Mutating a Minibinder Against a Glycosidase

The target is a glycosidase from Nitritalea halalkaliphila.

Target sequence: MNGGAFDGGQLSTEERELRAYYRKLLQLTLKEPAFSGSYASLHGFNRQHTKWYNDRVYSFVRWQGEERILVVSNFSASDSYGFELQLPEELVRTWAWKPGTYAVEELLEGVSMPALQVEDRATIRVDLAPLQSLVLRLPA

Starting binder sequence: SEEARREARRLWRQFQREALKIARKFMREFQREYRKGNIRKMRRLLRDFRRKMRRLIRRVFRNNPELFREANDQLEEFVEGMELFIDRLEAQ

Folding the sequences together gives this model.
């Protein structure tokens, strides 16, 4: 994939394939096998609407009943990223969230998190060190 | 039953915390050897990752055969895919 026309911001075909395996690995560790719960990727939406979100990050939500888990991961071994992660309006409606400010608990390492802001969309500031993942319990 | 679901979620969270640590270490080390083109080390890392994950699955899900089977099947599918990926790299 490397001609002089590709800069360090584009991934080769093999690197994209490897990243897809890293995503599958993340889903394997975080997908709850015993539940027929719902799943939604946040990747496409945030790639389109969230400044500084990029292809070295991946995010998704899973939920069953009132338990809702958001996962966001940085697959860069060297770079840190920070952005206002968004949950689209469809999820806010699906969960019948009312506008407001809600506390969020990080379940993996107990990282202190800023509040989730809910309006038409929901947003939360995330900061990710290299290869860091955050596992967030969202409000019921 | 609600009690069974609550227990499954508890086991699942225990699995998540430990599995992500193993996965993060694997991804970091695998990425490094991938960039070096070190095929033999990539295969060793994958085998070591599989061993650690199987040990975790056995420990956390020892009393829940359904979760054990689900986690193990997904792990083996992932490992098979990664082995094929490494095979393709080696053939080039």
């Amino acid at each position: 994939m490397n001609g002089g026309a590709f800069d360090g911001g584009q991934l080769s075909t093999e690197e994209r394939e490897l990243r897809a395996y890293y995503r599958k690995l993340l889903q394997l560790t975080l997908k709850e096998p015993a539940f027929s719960g719902s799943y939604a990727s946040l990747h496409g939406f945030n790639r389109q609407h969230t400044k500084w979100y990029n292809d070295r990050v991946y995010s998704f939500v899973r939920w069953q009943g009132e338990e809702r888990i958001l996962v966001v991961s940085n697959f860069s071994a060297s770079d840190s990223y920070g952005f206002e992660l968004q949950l689209p309006e469809e999820l806010v409606r699906t969960w019948a969230w009312k506008p407001g400010t809600y506390a969020v608990e990080e379940l993996l390492e107990g990282v202190s998190m800023p509040a989730l802001q809910v309006e038409d969309r929901a947003t939360i500031r995330v900061d990710l060190a290299p290869l860091q993942s955050l596992v967030l319990r969202l409000p019921a | 039953s609600e009690e069974a679901r609550r227990e499954a979620r508890r086991l699942w969270r225990q699995f998540q915390r430990e599995a992500l640590k193993i996965a993060r270490k694997f991804m970091r080390e695998f990425q490094r050897e991938y960039r070096k083109g070190n095929i033999r080390k990539m295969r060793r890392l994958l085998r070591d990752f599989r061993r650690k994950m199987r040990r975790l699955i056995r420990r956390v899900f020892r009393n829940n055969p359904e979760l054990f089977r689900e986690a193990n099947d997904q792990l083996e599918e992932f490992v098979e895919g990664m082995e094929l990926f490494i095979d393709r790299l080696e053939a080039q």

All structures and binding effects described here are computed predictions, not measurements.

Trial 1 introduces Met53Leu, Ala71Val and Leu84Arg into the binder, and predicted binding is improved. Previously none of these positions held a steady target contact. Now Leu53 grazes target Leu28 and Val71 grazes target Pro33, while Arg84 makes no lasting contact. Elsewhere, binder Arg9 gains a salt bridge to target Glu32. The added nonpolar contact may help, but no single mutation can be credited. This variant becomes the parent sequence, the best design so far, on which further mutations are made.

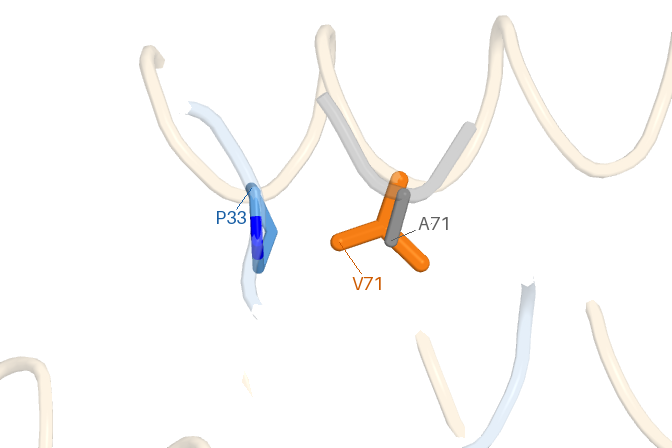
Ala71Val beside target Pro33, with the old side chain gray, the new one orange and target residues blue. The close-ups each come from a single predicted structure, whose polar contacts are dashed; some don't hold up in repeat predictions, and the text doesn't count them.

Trial 2, Met27Tyr with Phe85Val, is predicted to be strongly deleterious. In the parent, Met27 lies against target Tyr22, Leu25 and Leu26, and Phe85 covers target Glu14, Glu17, Leu18 and Tyr21. The variant has no reliable bound structure, so explanations are inferences: rigid tyrosine may not fit where flexible methionine does, and valine may cover too little surface.

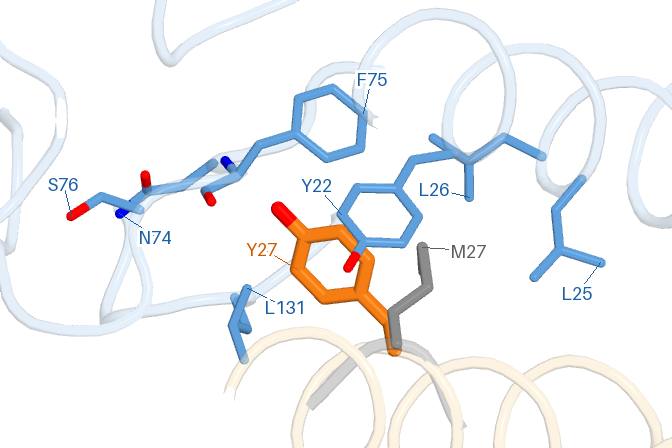
Met27Tyr overlaid on the parent pose, near target Tyr22, Leu25 and Leu26.

Trial 3 makes Gln16Lys alone, and predicted binding is greatly reduced. Gln16, in the binder's first helix, rests against target Leu30 and hydrogen-bonds to its backbone. The variant cannot be placed with confidence. A neutral amide probably suits this site better than a longer, charged side chain that is costly to remove from water.

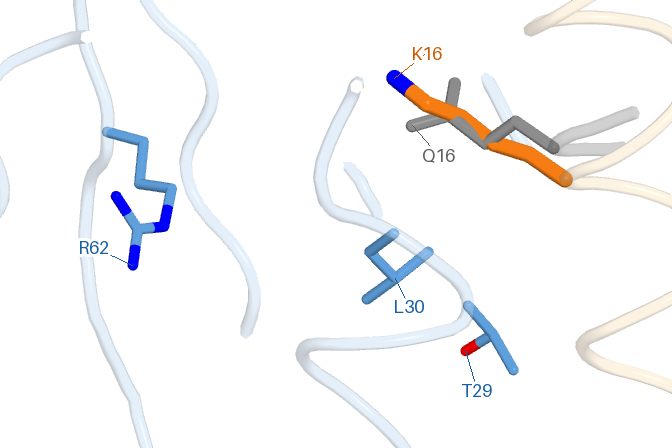
Gln16Lys near target Thr29, Leu30 and Arg62.

In trial 4, Leu20Ile is predicted to be neutral. Leu20 contacts target Thr29, Leu30 and Leu108, and isoleucine keeps the leucine contacts but loses Thr29. Binder Met82 gains contact with target Leu18, while the Arg9 salt bridge disappears. Position 20 seems to tolerate a change in branching. The parent sequence is retained.

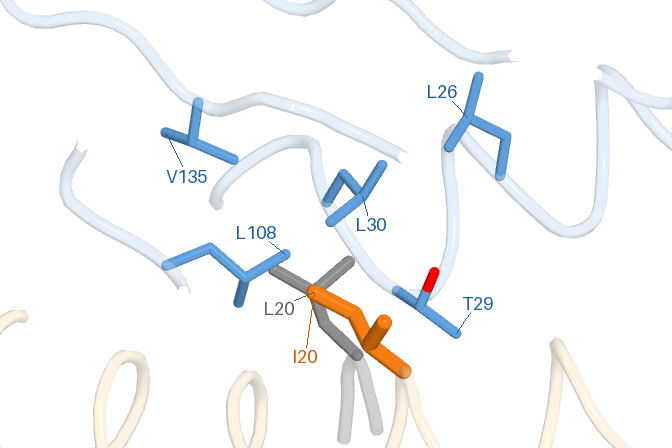
Leu20Ile among target Thr29, Leu30 and Leu108.

Trial 5 combines Ala19Lys, Leu67His and Gln92Gly, and predicted binding falls sharply. In the parent, Ala19 sits against target Thr29, Leu67 brushes target Pro33, and the terminal Gln92 hydrogen-bonds to target Glu14. No dependable binding mode emerges. Lysine may crowd Thr29, and glycine cannot supply a side-chain hydrogen bond, but the effects are not separable.

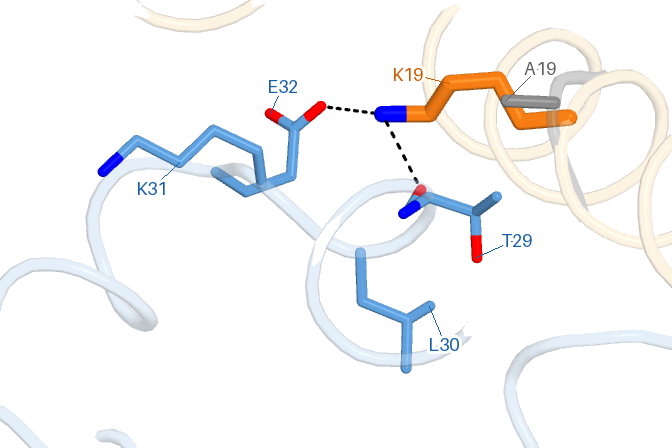
Ala19Lys beside target Thr29 and Leu30.

Ala19Met, tested alone in trial 6, is predicted to be deleterious. The variant's placement is uncertain. Because methionine is uncharged, the result suggests that the space against target Thr29 suits a methyl group better than a long side chain, which would also fit the lysine variant.

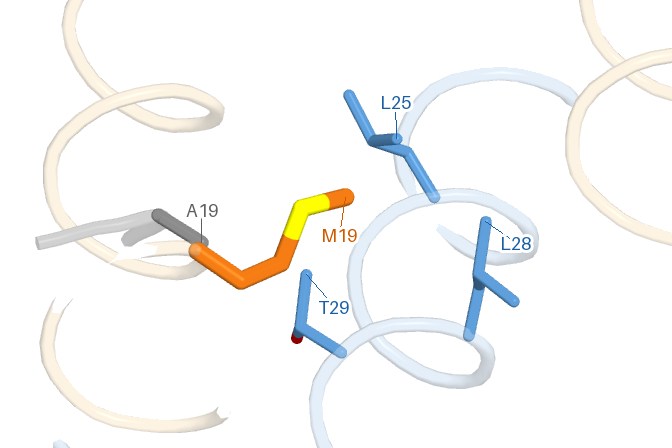
Ala19Met near target Leu25, Leu28 and Thr29.

Trial 7 pairs Phe15His with Gln31Glu, and predicted binding is much reduced. The parent's Phe15 only skims target Leu28, whereas Gln31 hydrogen-bonds with target Tyr22 and touches target Ala77. The new contacts cannot be assigned. Glutamate keeps glutamine's shape but adds a charge and loses a hydrogen-bond donor, which may be costly here, although histidine could also contribute.

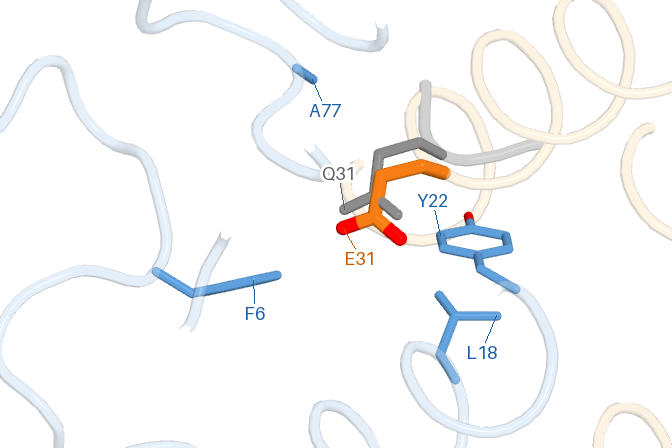
Gln31Glu overlaid on the parent pose, near target Tyr22 and Ala77.

In trial 8, Tyr34Ser and Arg35Glu are together predicted to be highly deleterious. Tyr34 lies over target Glu15 and Leu18, and Arg35 lightly touches target Ala77 and Ser78. The modelled complex is unreliable. Serine probably leaves Leu18 less well covered, and the charge reversal may be unwelcome near an acidic stretch of the target.

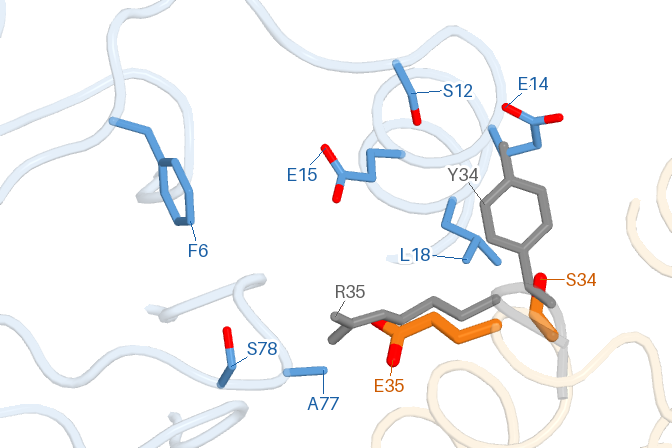
Tyr34Ser and Arg35Glu near target Glu15, Leu18, Ala77 and Ser78.

Trial 9 makes Arg24Met, Gln31Met and Leu89Glu, and predicted binding is reduced. Arg24 forms a salt bridge with target Glu109 and a hydrogen bond to the target Leu131 backbone; methionine trades these for packing against target Leu26, Leu108 and Ser133. Met31 touches target Leu18 and Leu131 and keeps the backbone hydrogen bond to target Tyr22, but loses the side-chain one. Glu89 places a negative charge beside target Glu14, where leucine had packed. The new packing apparently fails to offset the lost polar bonds and added repulsion.

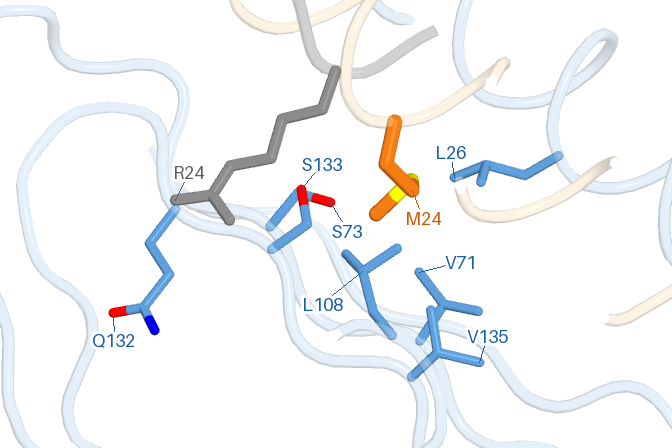
Arg24Met near target Leu26, Leu108 and Ser133.

Trial 10 combines Trp12Arg, Gln16Leu and Ala23Gly, with a large loss of predicted binding. In the parent, Trp12 spreads across the target from Thr29 to Pro33, and Ala23 meets target Leu25. No trustworthy arrangement is found. Each mutation removes something plausibly useful: a broad ring, the amide that bonds to target Leu30, and a helix-favoring methyl group.

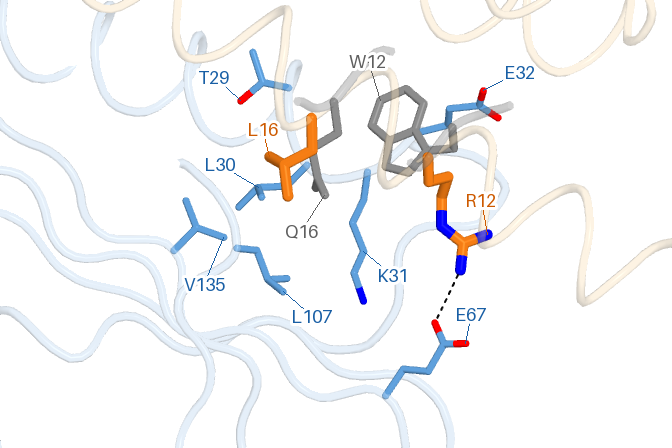
Trp12Arg and Gln16Leu near target Thr29, Leu30, Lys31 and Glu32.

For Arg28Asn, Phe49Tyr and Gln74Leu in trial 11, predicted binding is severely reduced. The parent's Arg28 contacts target Leu131, Phe49 reaches from the second helix to target Leu25, and Gln74 reaches from the third to target Leu28. The variant's position is unresolved. Tyrosine may bury an unpaired hydroxyl, but the contacts do not identify a cause.

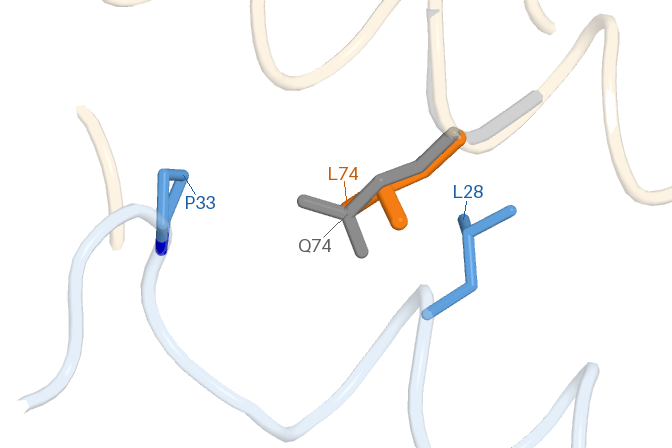
Gln74Leu overlaid on the parent pose, near target Leu28 and Pro33.

Trial 12, comprising Ala23Glu, Gln31Tyr and Phe78Met, is predicted to be strongly deleterious. Ala23 and Phe78 both adjoin target Leu25, and Phe78 also meets target Tyr21. No firm model of the complex results. Glutamate would bring charge to this hydrophobic patch, methionine would remove an aromatic face, and tyrosine may be unable to reproduce Gln31's bonding to target Tyr22.

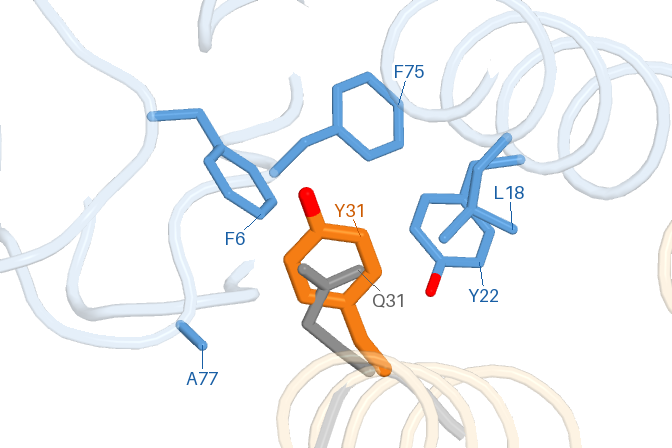
Gln31Tyr overlaid on the parent pose, near target Leu18, Tyr22 and Ala77.

Trial 13 introduces Trp12Gln, Arg17Leu and Arg88Asn, and predicted binding drops steeply. The parent's Arg17 makes only glancing contact with target Leu107 and Leu108, but Arg88 forms a salt bridge with target Glu17. The variant has no well-defined placement. Losing that charge pair and the tryptophan ring are both plausible causes.

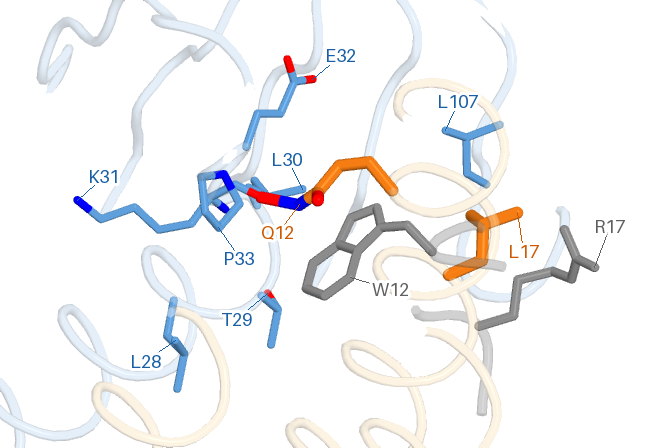
Trp12Gln and Arg17Leu near target residues Leu28 to Pro33 and Leu107.

In trial 14, Trp12Arg, Phe30Leu and Gly81Ala are predicted to be highly deleterious. Phe30 normally contacts target Leu18, and the Gly81 backbone hydrogen-bonds to target Tyr21, an approach that even a methyl group might obstruct. The bound structure is again uncertain. Every variant lacking Trp12 so far fares badly, although each also carries other mutations.

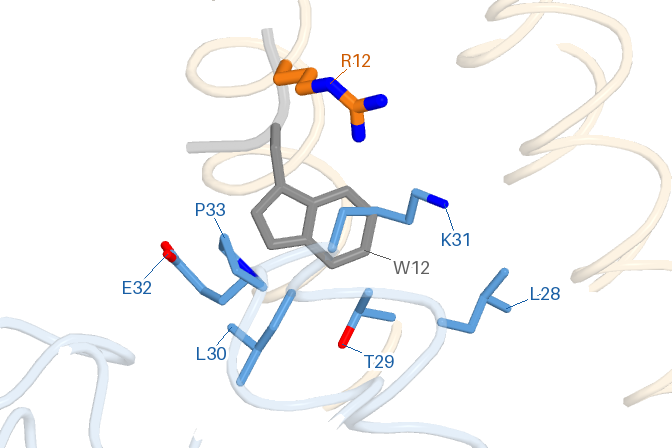
Trp12Arg beside target residues Leu28 to Pro33.

Trial 15 pairs Val71Phe with Phe85Ile, and predicted binding is reduced. The variant cannot be reliably positioned. Phenylalanine may be too bulky where Val71 just reaches target Pro33. Isoleucine, like valine earlier, lacks the flat ring that Phe85 lays beside target Leu18 and Tyr21, though neither replacement is tested alone.

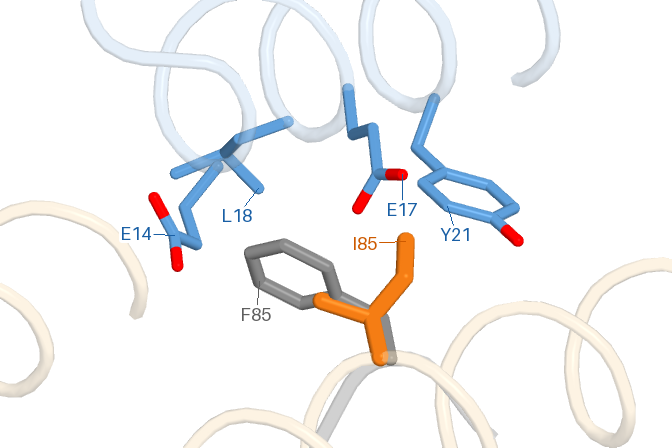
Phe85Ile overlaid on the parent pose, near target Glu14, Glu17, Leu18 and Tyr21.

In trial 16, Leu20His and Phe68Leu are predicted to be strongly beneficial. His20 keeps leucine's contact with target Leu108 and hydrogen-bonds to target Thr29, which leucine merely touched. Binder Gln16 gains a hydrogen bond to the Thr29 backbone, and Arg24 gains one to the target Pro130 backbone. This richer polar network may explain the gain. Position 68 has no steady target contact before or after, but an indirect contribution remains possible. The variant becomes the parent sequence.

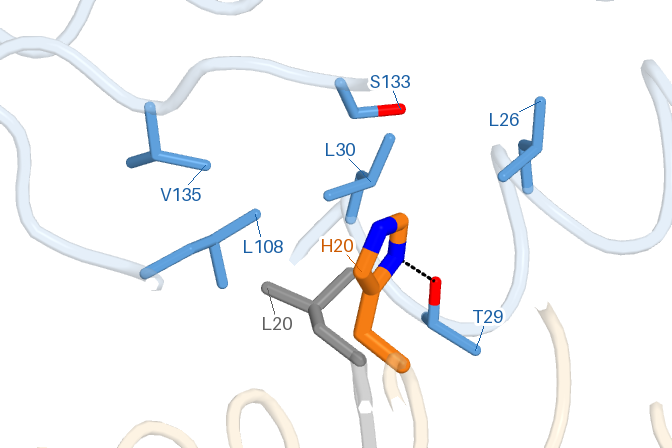
Leu20His near target Thr29, Leu108 and Ser133.

Trial 17 makes Arg28Thr, and predicted binding is improved. Arginine in the current parent and threonine in the variant both only graze target Leu131, so the contacts do not explain the gain. The mutation is kept.

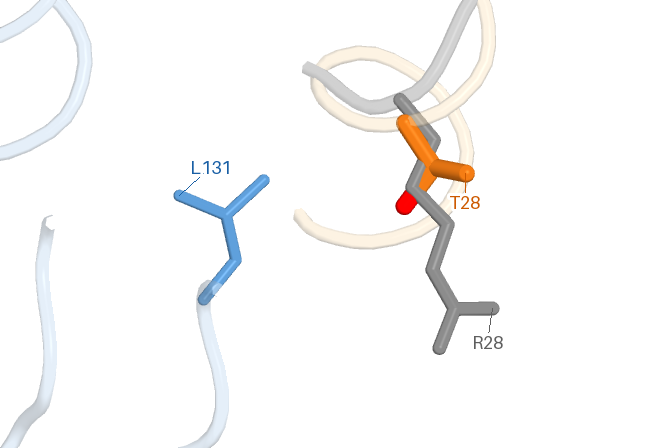
Arg28Thr beside target Leu131.

This variant is the best design overall. It carries Leu20His, Arg28Thr, Met53Leu, Phe68Leu, Ala71Val and Leu84Arg, its interface is modelled with confidence, and its predicted binding is much improved over the start.

Final binder sequence: SEEARREARRLWRQFQREAHKIARKFMTEFQREYRKGNIRKMRRLLRDFRRKLRRLIRRVFRNNPELLREVNDQLEEFVEGMERFIDRLEAQ

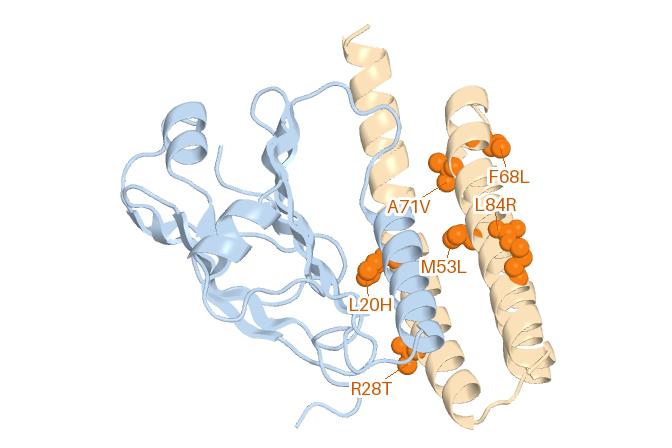
The final complex, with the target pale blue, the binder pale orange and side chains that differ from the start as orange spheres.

The predictions favor a binder whose first and third helices cover the target's helical face around Leu18, Tyr21, Tyr22 and Leu25 with large nonpolar or aromatic side chains. Binder Met27, Phe30, Tyr34, Phe78 and Phe85 do this, assisted by Phe49, while Trp12 covers target Thr29 to Pro33. Close approaches appear to need small residues: alanine at binder positions 19 and 23, and glycine at 81.

Around this core, the predictions favor well-placed polar groups: binder Gln16 for the backbone of target Thr29 and Leu30, His20 for target Thr29, and Gln31 for target Tyr22. Binder Arg24 and Arg88 pair with target Glu109 and Glu17, and threonine is preferred to arginine at binder position 28. The clearest things to avoid are lysine at binder position 16 and a long side chain at 19, both supported by single mutations. Combined mutations also caution, less decisively, against shrinking the aromatic residues, adding charge beside target Leu25 or placing an acid next to target Glu14.